Researcher: The site on this dsDNA binding protein mixes exposed aromatic and aliphatic side chains with charged ones, across helices and loops. A minibinder has to cover the greasy parts without burying unpaired charges.

The target sequence is: MTEGELFERFVSLELAAMAHKEDVKALREEAKEVGHEAKRIGMIKAAAKLHVENTFEEKEEATMELFELYKELTGYDTPNPQNAAQTAEFLKDNPEF

The starting binder, two helices joined by a long loop, is: SNMRDYLLQIRSKLEEMILYVKMIIIYKKKGLPLPAPRPGAAPAEKHSLEEFQALLKEIEEELDWVNEMLDEIDAAAQ

Backbone model:
Amino acid sequence: MTEGELFERFVSLELAAMAHKEDVKALREEAKEVGHEAKRIGMIKAAAKLHVENTFEEKEEATMELFELYKELTGYDTPNPQNAAQTAEFLKDNPEF
Amino acid sequence: SNMRDYLLQIRSKLEEMILYVKMIIIYKKKGLPLPAPRPGAAPAEKHSLEEFQALLKEIEEELDWVNEMLDEIDAAAQ
Repeated sequence: MTEGELFERFVSLELAAMAHKEDVKALREEAKEVGHEAKRIGMIKAAAKLHVENTFEEKEEATMELFELYKELTGYDTPNPQNAAQTAEFLKDNPEF
Repeated sequence: SNMRDYLLQIRSKLEEMILYVKMIIIYKKKGLPLPAPRPGAAPAEKHSLEEFQALLKEIEEELDWVNEMLDEIDAAAQ
């Protein structure tokens, strides 16, 4: 694949992404016109994304597994705000991110 | 509780986890001994820099998803 071919394929994907964004905007406006509350529309869209990518239950399980991995690797129990503030100060003095 | 409250709680935990993992990565890159964890645990010394870098990437990806969900919920806040 040439660099020119790669460029043209990314252009196509960007155009599809722009069309998707316009469709989402149009759907939100349609839902508002028929009386759905804006906050509820946002919640429904978030739920649809979870349905397509993962079920909500599967997402909760994956999140808990990530928390357990963190605990296993770091040896830290539960994060707490006092230690977080001290760590944030350390990171300010040691900028690498 | 509703989905927004759940996502906010998760975001707060992920943000704290990112701080600790970043600190660990800095110590390991510098070759410094890690600060002692709370009593009963000292496993961070046993694990490699690469393991913590992979963990940080996973946490940041999860945080991106949570923020994306929150943005969608909040974008319709009128």

Modeller: All structures and binding effects here are computed estimates, which experiments would have to confirm. Each design is built on the running best and compared with it.

Researcher: What happens with L19F, P35Y and P43L in the binder?

Modeller: Computed binding goes down sharply, and the start remains the running best. L19, in the first helix, rested on target A84, T87, A88 and L91. In the loop, P43 met target G75, while P35 had no stable partner. The new complex cannot be placed reliably, so contacts cannot identify the cause.

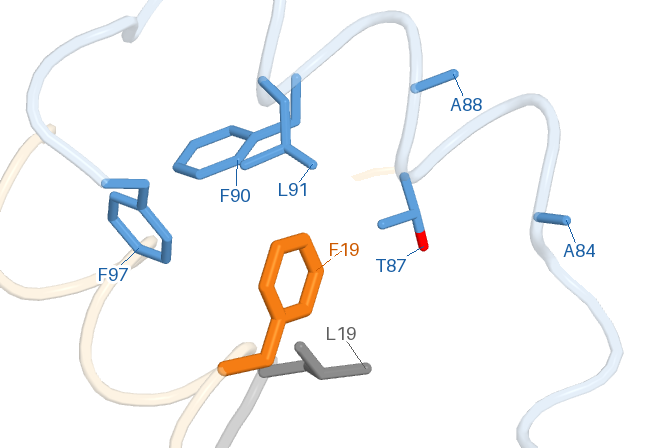
L19F near target A84, T87, A88 and L91, with the old side chain gray, the new one orange and target residues blue. In every panel, a dashed line is a polar contact in that particular model; the text goes by what most predictions agree on, which may be fewer bonds.

Researcher: What about Y6F, L56I and E58N?

Modeller: They are expected to hurt and are not kept. F6, in the first helix, preserves the packing on target F56 and E60. In the second helix, I56 loses leucine's contact with target F97, and position 58 stays marginal. The lost packing may matter, but no edit is isolated.

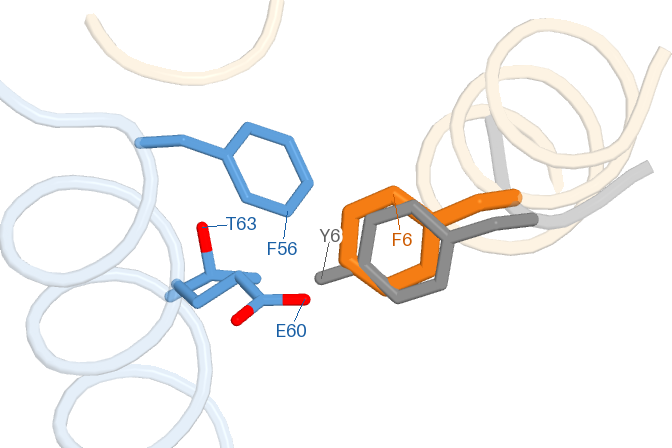
Y6F with target F56, E60 and T63.

Researcher: And Y27V, late in the first helix?

Modeller: Computed binding is essentially unchanged, so the start stays. Valine lies against target F90 as tyrosine did, suggesting that this contact needs no ring.

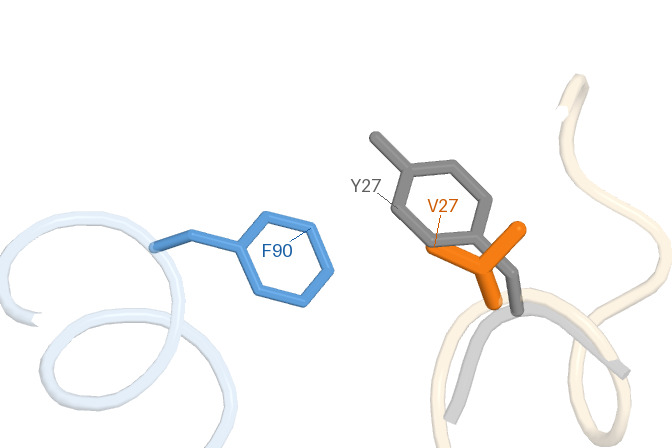
Y27V beside target F90.

Researcher: How do L19A, R38T and E62P fare?

Modeller: This design is predicted to bind more tightly and becomes the running best. A19 retains only target T87 from leucine's contacts. In the loop, R38 grazed target D77, whereas T38 hydrogen-bonds to target Y76. P62 gives up a salt bridge to target K59 and a hydrogen bond to T63, but packs against T63 and L66, and binder E61 takes over the bridge. Proline usually strains a helix, and with the edits combined, none can claim the gain.

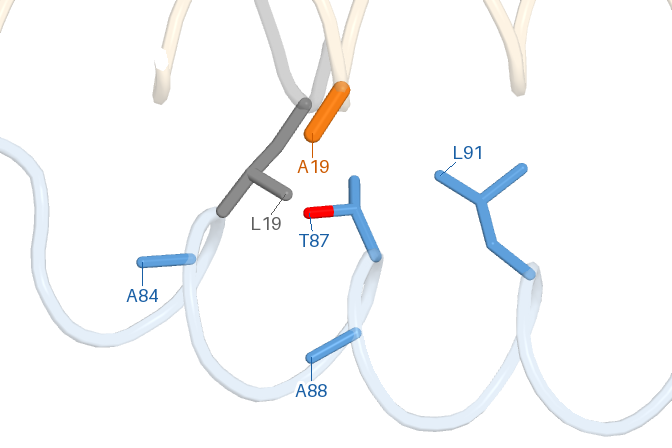
L19A with target A84, T87, A88 and L91.

Researcher: What follows from T38F, P62L and A75D?

Modeller: Computed binding goes down, so they are dropped. F38 trades the hydrogen bonds to target Y76 for packing on N83 and Q86. L62 keeps proline's partners. Near the binder's end, D75 loses the backbone hydrogen bond to target R28. The lost polar contacts are a plausible cause.

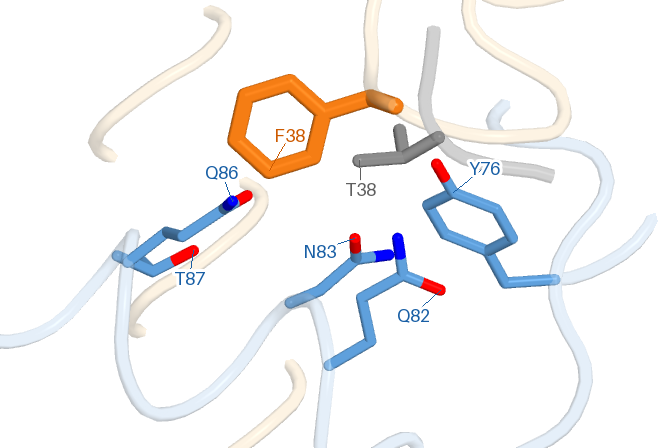
T38F among target Y76, N83 and Q86.

Researcher: And N2F, Y20T and L56T?

Modeller: The design is predicted to bind far more weakly and is set aside. Y20, in the first helix, lay among target Y70, T74, Y76 and N83; threonine reaches only the tyrosines. T56 loses target F97, and position 2, marginal before, has no lasting contact. Shrinking side chains probably leaves gaps, though the blame cannot be divided.

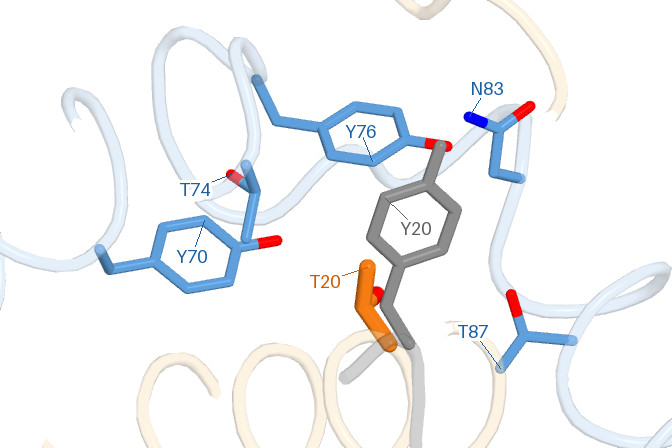
Y20T with target Y70, T74, Y76 and N83.

Researcher: What does Y27F do?

Modeller: Computed binding holds about level, and the running best stays. The ring still meets target F90, so the hydroxyl appears dispensable.

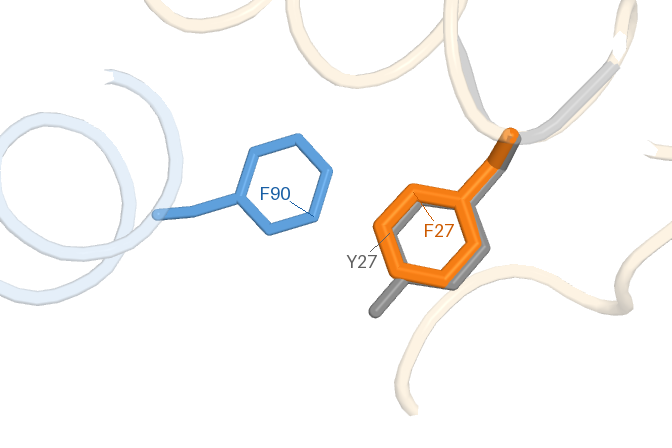
Y27F beside target F90, with the old binder laid onto the new pose.

Researcher: And Y20W?

Modeller: It is expected to hurt, so tyrosine stays. Tryptophan touches the same target residues, Y70, T74, Y76 and N83, leaving the loss unexplained by contacts. Taken with the threonine design, it may mean that this spot suits tyrosine's particular shape.

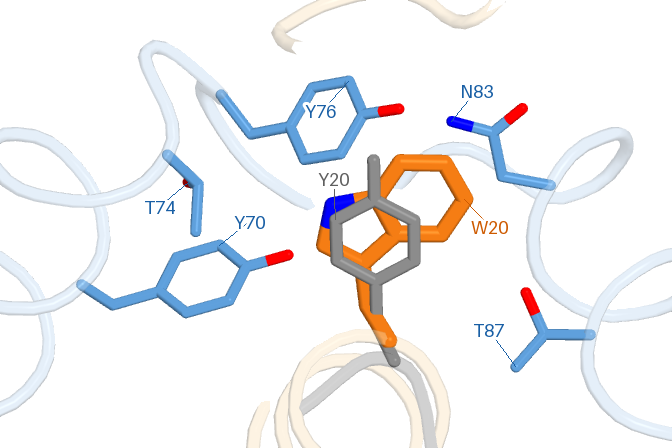
Y20W among target Y70, T74, Y76 and N83.

Researcher: What about I26R, G40T and A75D?

Modeller: The result is predicted to bind more weakly and is discarded. I26, in the first helix, covered target F90, E96 and F97. Arginine keeps only F90 and forms no salt bridge with E96, so this patch may prefer a compact hydrophobic group. Loop position 40 still only skims the target, and D75 again loses the bond to target R28, another possible cause.

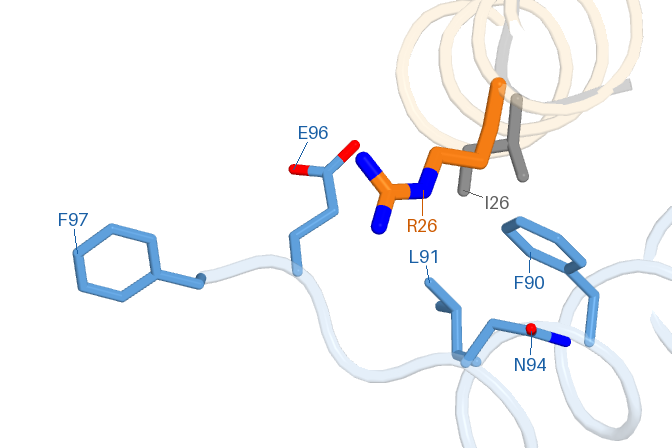
I26R with target F90, E96 and F97.

Researcher: How about Y6G, I10V and G40Y?

Modeller: Computed binding goes down, and none is carried forward. Glycine removes Y6's packing and hydrogen bond with target E60, and could also loosen the first helix. Positions 10 and 40 are peripheral before and after, which makes Y6G the likeliest contributor, without isolating it.

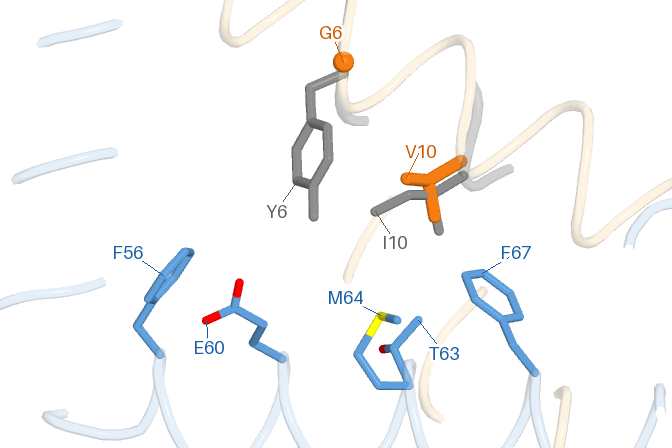
Y6G and I10V near target F56, E60, T63 and F67.

Researcher: And Y27K?

Modeller: It is expected to help, and this design becomes the running best. Lysine still lies on target F90, presumably using its hydrocarbon stem while its charge stays in water. Elsewhere, binder K30 gains a salt bridge to target E96, binder L32 meets F90, and binder A36 makes a backbone hydrogen bond to target Y76. Since valine and phenylalanine also reached F90 without a gain, these nearby adjustments may be the reason.

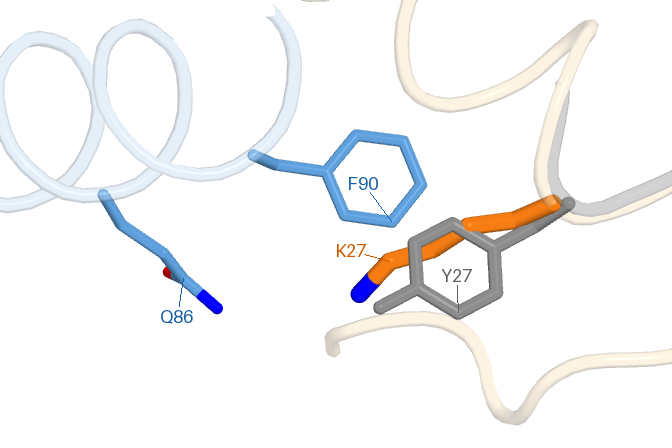
Y27K near target Q86 and F90, with the old binder laid onto the new pose.

Researcher: What does A19I do?

Modeller: The design is predicted to bind more weakly, so alanine stays. Isoleucine packs on target T87 and L91, which alanine only brushed, but binder E16 loses its packing on target T78, N80 and A84. Bulk here may displace the neighbouring helical turn, consistent with the earlier leucine and phenylalanine designs.

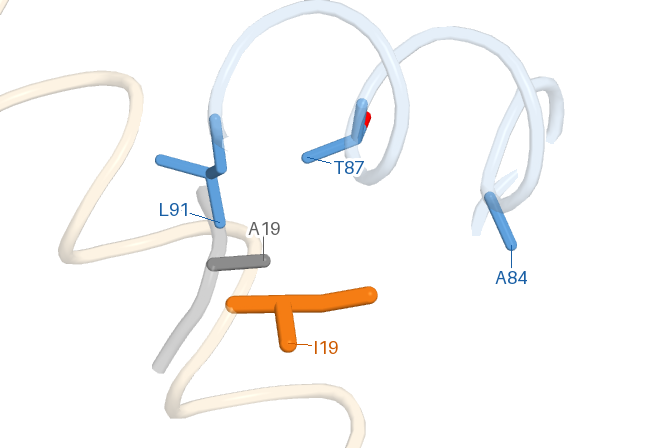
A19I with target A84, T87 and L91.

Researcher: And M17L, M23Y and P62A?

Modeller: Together they are expected to hurt and are left behind. In the first helix, L17 keeps target F67 and Y70, while Y23 keeps F90 but loses T87. A62 retreats from target T63 and L66. Binder E16 also loses its hydrogen bond to the target N80 backbone. Thinner packing could explain this, but no single edit is implicated.

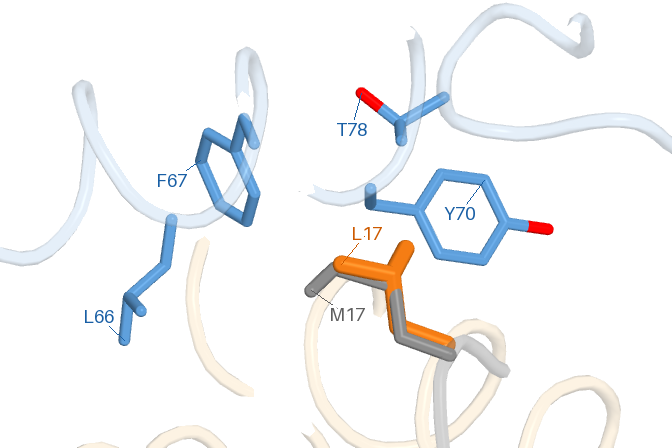
M17L with target L66, F67, Y70 and T78.

Researcher: What about E16R?

Modeller: Computed binding goes down, so glutamate stays. From the first helix, E16 fitted against target T78, P79, N80 and A84, hydrogen-bonding to the N80 backbone. Arginine bonds to the P79 backbone instead and packs only on P79 and A84. This loop seems better suited to the shorter hydrogen-bond acceptor.

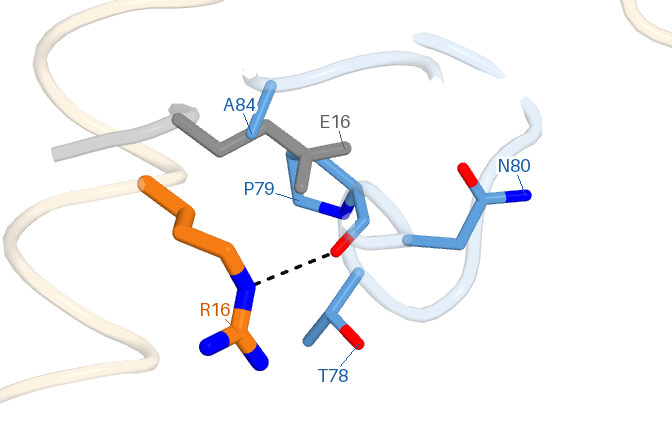
E16R with target T78, P79, N80 and A84.

Researcher: How do N2V, K30R and F52L turn out?

Modeller: They are expected to hurt badly, and the running best stands. Position 2 remains unengaged, and R30 preserves lysine's hydrogen bond to target N94 and salt bridge to E96. In the second helix, L52 loses phenylalanine's contact with target L73. Binder loop residues P37 and P43 also lose their packing.

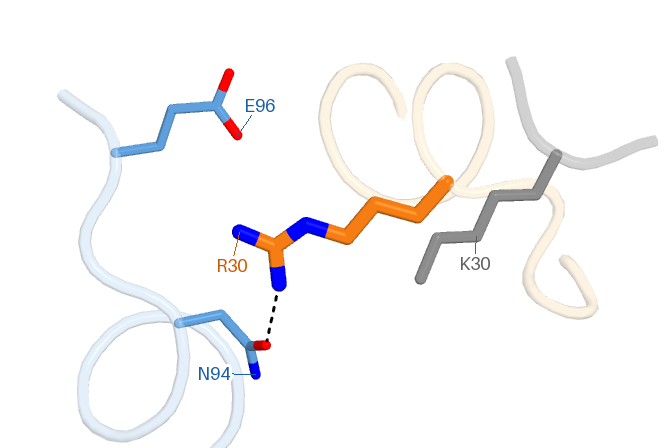
K30R with target N94 and E96.

Researcher: And F52L alone?

Modeller: Computed binding goes down steeply, so this edit is sufficient for a large loss and is not kept. Leucine leaves target L73 and only grazes T74, while the bonds from binder K30 to target E96 and binder A36 to target Y76 disappear. The ring probably helps seat the wider interface.

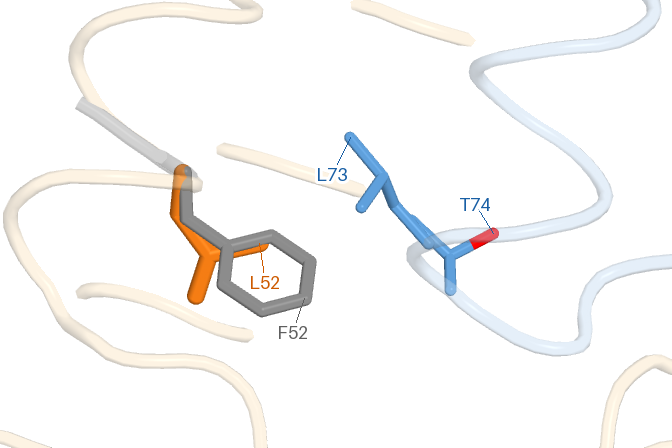
F52L beside target L73 and T74.

Researcher: Which design is best overall?

Modeller: The one carrying L19A, Y27K, R38T and E62P. It has a confidently modelled interface and is predicted to bind far more tightly than the start.

Its sequence is: SNMRDYLLQIRSKLEEMIAYVKMIIIKKKKGLPLPAPTPGAAPAEKHSLEEFQALLKEIEEPLDWVNEMLDEIDAAAQ

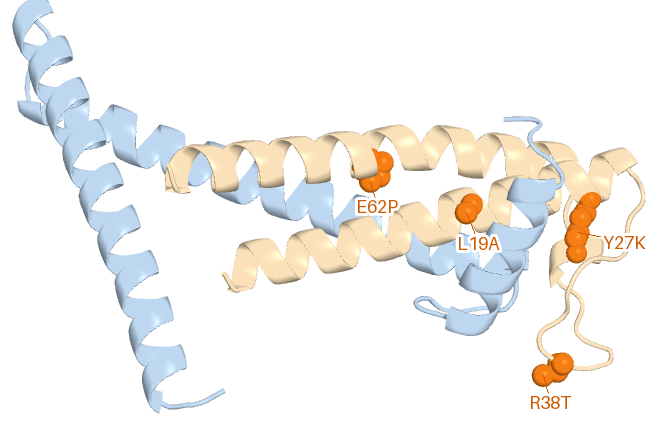
The final complex, with the target pale blue, the binder pale orange and side chains that differ from the start as orange spheres.

Researcher: What does this target want from a binder?

Modeller: The predictions favor phenylalanine at binder position 52 against target L73, tyrosine at 20 among target Y70, T74 and Y76, and glutamate at 16 against the target loop around N80. They also favor a small residue at 19 and lysine at 27 beside target F90. Single edits support each of these.

Less certain, because they come from combined edits, are I26 and L56 covering target F97, M23 on target T87 and F90, Y6 bonding to target E60, and the pairing of T38 and P62 with A19.

The changes to avoid are leucine at 52, arginine at 16, tryptophan at 20 and extra bulk at 19, where a closer local contact can come with weaker predicted binding overall.